Substitutions in a minibinder against Paenibacillus RuvC

The starting design is a 71-residue minibinder that lays its third strand along a strand of the target and rests its helix against a target helix. The target is the crossover junction endodeoxyribonuclease RuvC from Paenibacillus. All structures and effects on binding are computed, not measured, and may be mistaken.

Target sequence: MKIMGIDHGTNYAGWATMVAGRPRNFGIRDYTEIKMPAVLDAIYQDTYELLKRERPDVLVLERPVHFKNANSVLALVGAYSMVTLGALHLGIRIAEIRPTELKMHTGKGNADKETVAVEMQMLFGLDYDDIAVPLFYQRDDPKGKYKKGDIKERLYDPSDAIALCWACHQKIKKGAA

Starting design: MRLVSLRVRIEEFVFPSGRRYIKYTLYYRVESGRENQIVMFYLDDDEEEREEFREFFFRQVRRVRRRFRLR

The predicted pose of the binder on its target:
Amino acid sequence: MKIMGIDHGTNYAGWATMVAGRPRNFGIRDYTEIKMPAVLDAIYQDTYELLKRERPDVLVLERPVHFKNANSVLALVGAYSMVTLGALHLGIRIAEIRPTELKMHTGKGNADKETVAVEMQMLFGLDYDDIAVPLFYQRDDPKGKYKKGDIKERLYDPSDAIALCWACHQKIKKGAA
Amino acid sequence: MRLVSLRVRIEEFVFPSGRRYIKYTLYYRVESGRENQIVMFYLDDDEEEREEFREFFFRQVRRVRRRFRLR
């Protein structure tokens, strides 16, 4: 059984595949330069091509259960819809995992992104920078607070996608027992 | 929006077990934007699937070129 996880935010998408409890392929895509409504088409087409290439038996997604403001809802629900539409068109089964379920299967009650990424690194021997992708400052701060090449932030989308696969794998194993 | 720069990086790494994996990175920048990236990792060990994955990556490069081209 080949599991694919997609963690789709407003600007970034992480994806991963897993077979026999081990990650196979994974990646991240950046949508920050594509605006609504064109971004919906990009997400659908990218998802369709990815699913067609990877051919998973099941696509696992985190169920969107909370929305803090109206502006983010359109983008998040839109992205989720385009991903699920891609799977539908290819006849790929969808499994949903709730946020609370995801935290339980990663072994952390209130796990944050860094904690999840460290766990994925330790479990699978992956390079931290591959699954928590660093973004770097492109210039020195005029006020001296940071330098060009310093890490500005990390994108945890790949580690989150691997965690989705892992949680799905764990649920399937427990159901089979 | 207009594509200002695009570059590709392909890196091969080795796990302690001796198995290889490949990192495909597309860096691109559009006008007034920061540098963006699409990153893909091939950890499978099937040689035929590896070549198909490489071709898939280059299809993503072409899609970025088309996506930021205006008529």

Binder V39 and F41 make backbone hydrogen bonds with target I28 and F26. On the binder helix, F53 and F56 cover a patch including target W15, L50 and R53, while R63 and R67 form salt bridges with target D46. Each step modifies the running best, and substituted positions always belong to the binder.

Step 1 changes I to V at position 38, Y to L at position 42 and F to W at position 53, and is predicted to weaken binding greatly. The shorter valine only grazes target R29, and position 42 remains marginal. Tryptophan keeps target W15 and N25 but trades R53 for E54. Hydrogen bonds to target N25 and R53 disappear, perhaps because the larger ring disturbs its surroundings.

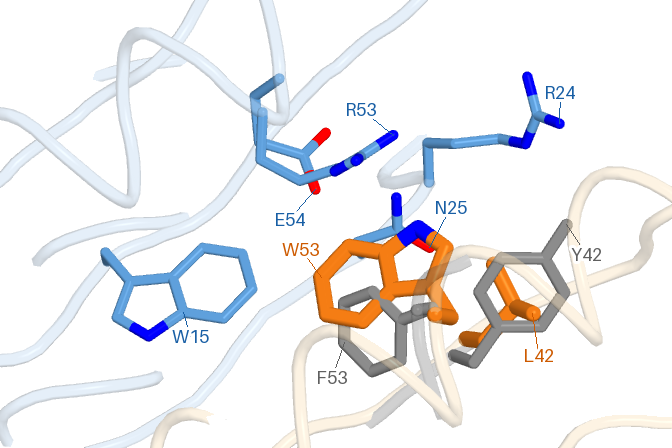
F to W at position 53 and Y to L at position 42 (old gray, new orange) near target W15, N25 and R53 (blue). Each close-up shows one of several predicted models, with close polar atoms joined by dashes; the text goes by what most predictions agree on, which may be fewer bonds.

Step 2, R to K at position 34 and F to M at position 53, is predicted to strengthen binding and becomes the running best. The loop lysine preserves arginine's links to target Y12 and D30 and adds a hydrogen bond to T32. Methionine gives up most of the ring's packing, but binder F15 gains target F26, D127 and D130. Neither substitution can be credited alone.

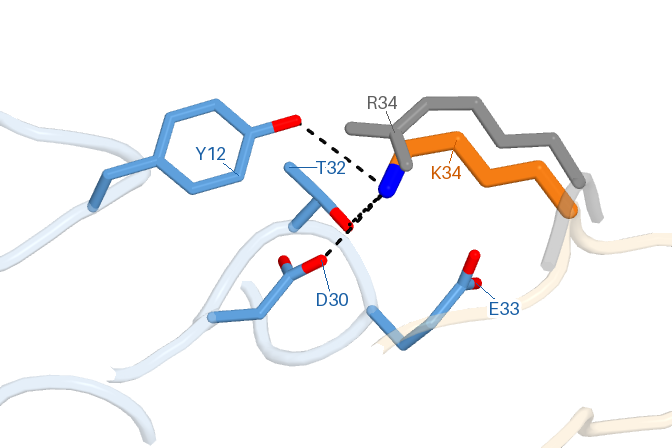
R to K at position 34, with target Y12, D30 and T32.

In step 3, Q to F at position 37 and R to W at position 63 are predicted to weaken binding sharply. Phenylalanine fits against target Y12, I28 and L135, engaging far more than glutamine does. However, tryptophan forfeits the salt bridge to target D46, and binder F15 loses its new contacts, which may outweigh the added packing.

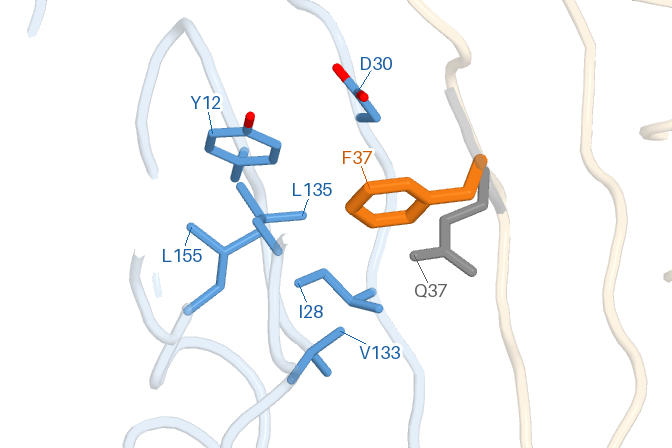
Q to F at position 37, with target Y12, I28, D30 and L135.

Step 4 combines Y to F at position 42, M to D at position 53 and F to D at position 56. Predicted binding is much weaker, and no reliable complex emerges. Phenylalanine lacks the hydroxyl that can bond to target E54, and aspartate at 56 plausibly suits neither hydrophobic L50 nor acidic E49 on the target.

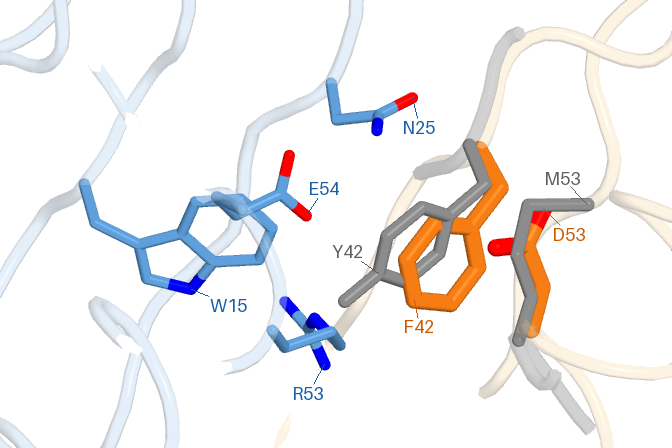
Y to F at position 42 and M to D at position 53, with target W15, N25, R53 and E54.

Step 5, Y to K at position 21 and D to P at position 45, is predicted to weaken binding. Lysine leaves the tyrosine's site at target R24 and F26 to pair with D127 and D130. Proline removes a loop salt bridge to target R24, and binder F15 loses packing. The new charge pairs apparently do not compensate.

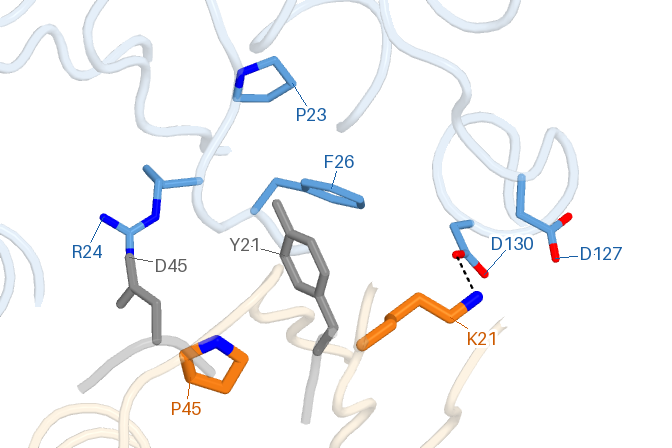
Y to K at position 21 and D to P at position 45, with target R24, F26, D127 and D130.

With P to T at position 16 and R to K at position 63, step 6 weakens predicted binding. Threonine gains a backbone bond to target G125 but loses proline's contact with L126. Lysine pairs with target D46 and E49 without arginine's packing against Q45 and D46, suggesting that fit matters alongside charge.

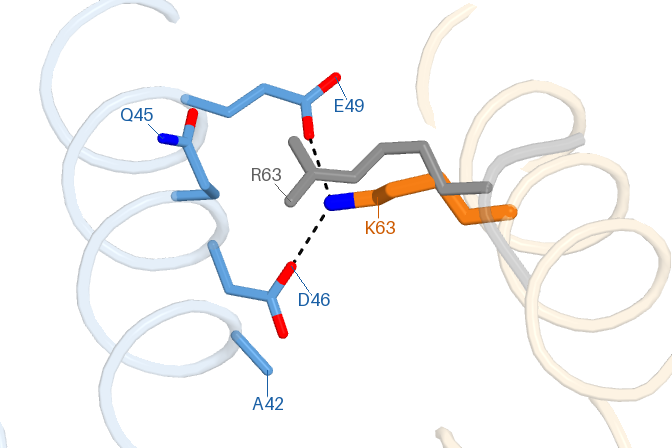
R to K at position 63, with target Q45, D46 and E49.

Step 7 changes Y to A at position 21 and N to T at position 36, and is predicted to weaken binding severely. The binder cannot be placed with confidence. Alanine presumably cannot replace the ring lying against target R24 and F26, while threonine may alter asparagine's contacts with target D30 and T32.

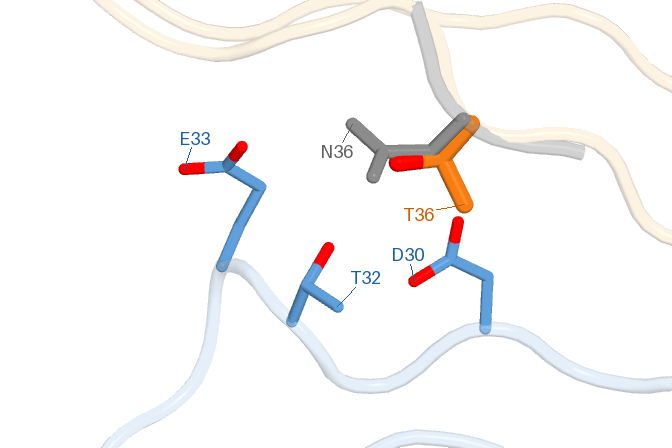
N to T at position 36, overlaid on the earlier pose, with target D30, T32 and E33.

In step 8, Q to R at position 37 and R to Y at position 63 are predicted to weaken binding. Position 37 gains a backbone bond to target D30. Tyrosine bonds to target E49 but, being neutral, cannot retain the D46 salt bridge, a likely cost despite new charge pairs elsewhere on the helix.

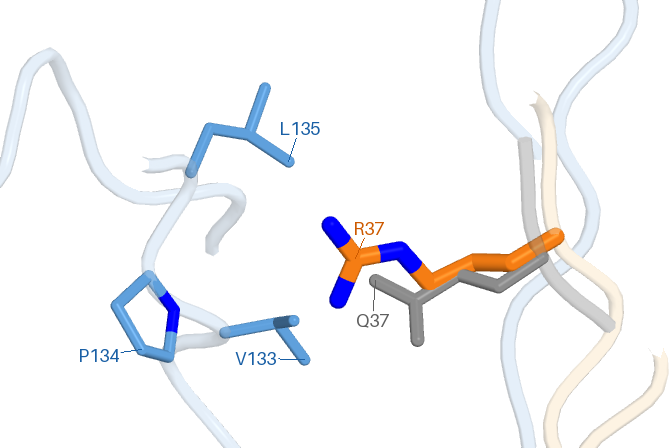
Q to R at position 37, with target V133, P134 and L135.

Step 9 alters the third strand: N to S at position 36, V to I at position 39 and M to I at position 40. It is predicted to strengthen binding, and all three substitutions enter the running best. Serine hydrogen-bonds to target D30 instead of T32. The larger I39 keeps target I28 and also reaches V133, while I40 stays against target W15. Binder Q37 adds a backbone bond to target D30, so better strand pairing may offset the contacts that binder Y42 loses.

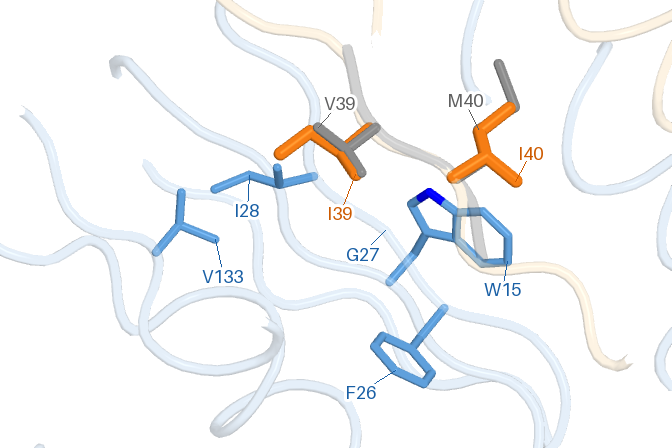
V to I at position 39 and M to I at position 40, with target W15, I28 and V133.

Step 10 introduces Q to E at position 37, F to S at position 41 and L to D at position 43. Predicted binding weakens greatly. The binder shifts, with its E37 leaving target D30 for W15, and positions 41 and 43 losing their hold on target R24, N25 and F26. Small polar side chains seem unable to keep this strand seated.

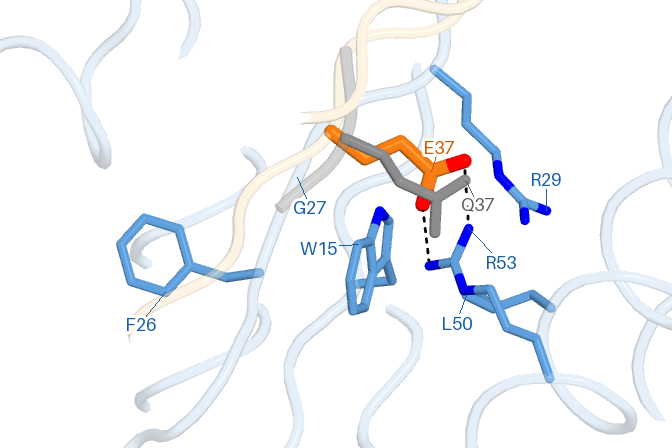
Q to E at position 37, with the earlier binder overlaid on the new pose, near target W15, F26 and R29.

Step 11, K to L at position 34 and Y to P at position 42, is predicted to weaken binding drastically. No dependable arrangement is found. Leucine has no side-chain group to hydrogen-bond with target Y12, and proline, with its constrained backbone and missing amide hydrogen, probably distorts the pairing strand.

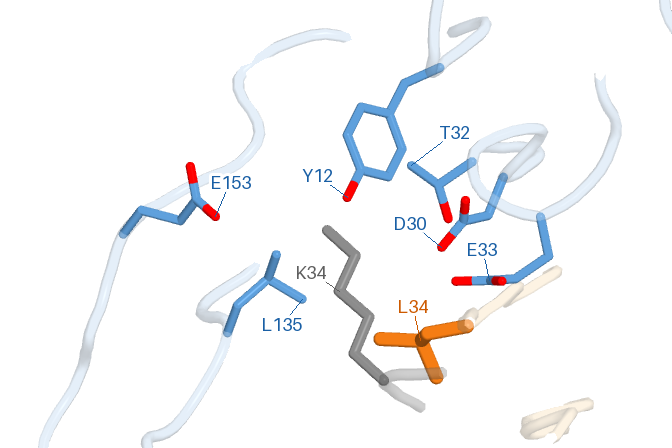
K to L at position 34, overlaid on the earlier pose, with target Y12, D30 and T32.

Step 12 changes F to H at position 13, F to H at position 41 and M to F at position 53, leaving predicted binding essentially unchanged. Both histidines hydrogen-bond to target D130, and H41 preserves the packing and backbone bond with target F26. The restored F53 adds contact with target N25. A polar ring thus appears tolerable at 41, but the running best is retained.

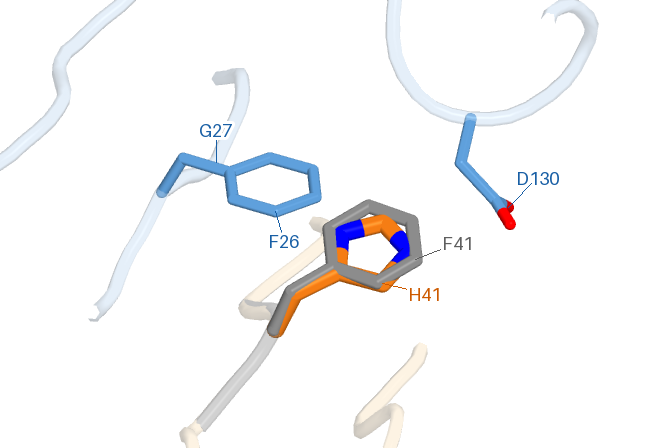
F to H at position 41, with target F26, G27 and D130.

In step 13, F to V at position 41 and R to Y at position 67 are predicted to weaken binding greatly. Valine keeps the same partners, so its contacts do not explain the drop. Tyrosine gains target A42 but sacrifices the D46 salt bridge, and binder F15 and S17 lose packing. Any of these losses may contribute.

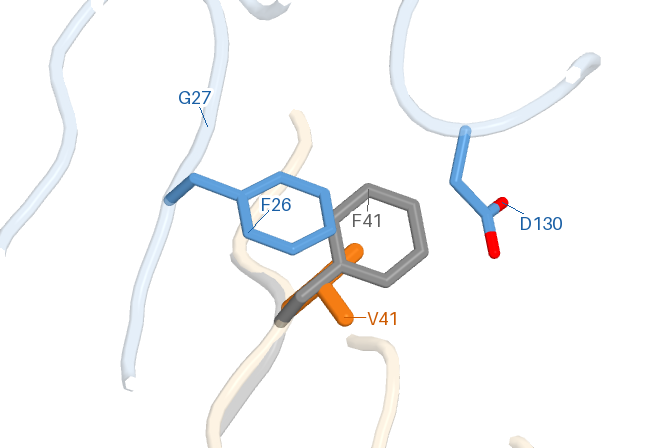
F to V at position 41, with target F26, G27 and D130.

Step 14, S to G at position 17 and I to M at position 40, gives much weaker predicted binding. Methionine still meets target W15, as in the starting design. Glycine loses the backbone bond and packing with target G125, and binder F15 and P16 also shed contacts, suggesting that a more flexible loop lets go.

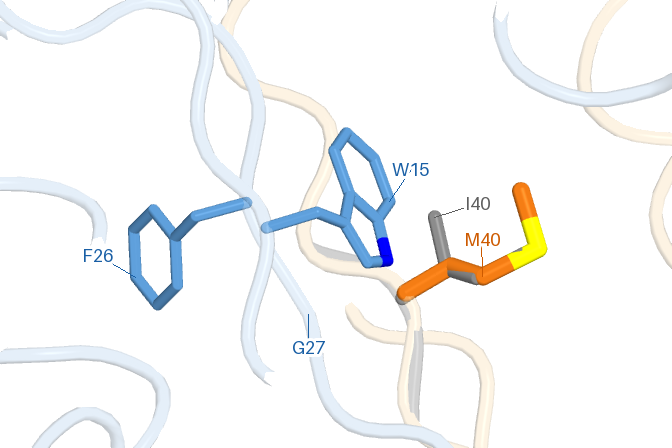
I to M at position 40, with target W15, F26 and G27.

Step 15 combines Y to F at position 42, E to F at position 49 and R to Y at position 67, and is predicted to weaken binding sharply. Both phenylalanines settle against target N25, and tyrosine keeps target I34. Salt bridges from 49 to target R53 and R55 and from 67 to target D46 vanish, along with much of binder F15's packing. Rings appear to be poor replacements for these charges.

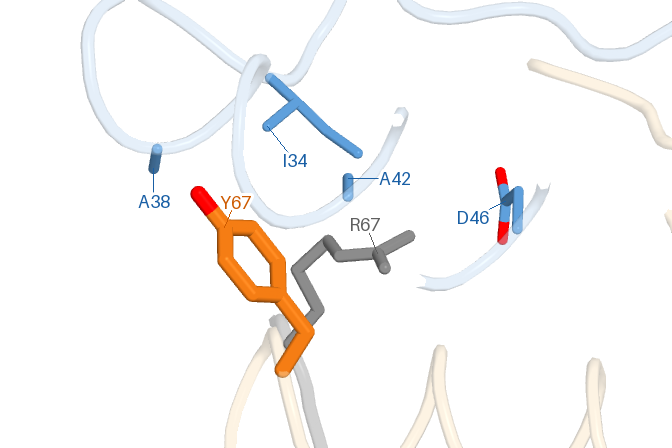
R to Y at position 67, with target I34, A42 and D46.

The best design overall comes from step 9 and is predicted to bind more strongly than the start, with a confidently modelled interface. It carries K34 and M53 from step 2, plus S36, I39 and I40.

Final design: MRLVSLRVRIEEFVFPSGRRYIKYTLYYRVESGKESQIIIFYLDDDEEEREEMREFFFRQVRRVRRRFRLR

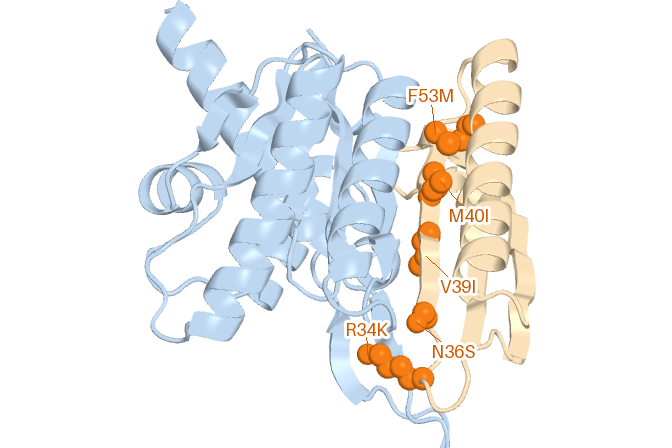
The final complex, with the target pale blue, the binder pale orange and side chains that differ from the start as orange spheres.

Because every step combines substitutions, preferences at single positions are inferences. The predictions favor a binder strand paired with target N25 through D30, with a small polar residue at 36, isoleucines at 39 and 40, a phenylalanine or histidine ring at 41 and leucine at 43. Beside it, they favor lysine at 34 near target Y12 and T32, tyrosine at 21 against target R24 and F26, and binder F15, P16 and S17 seated on the target stretch from G125 to D130. On the helix, they favor glutamate at 49 for target R53 and R55, methionine or phenylalanine at 53, phenylalanine at 56 over target L50, and arginines at 63 and 67 for target D46. They disfavor proline in the pairing strand, glycine at 17, small or acidic residues at hydrophobic contacts, and aromatic rings in place of the helix's salt bridges.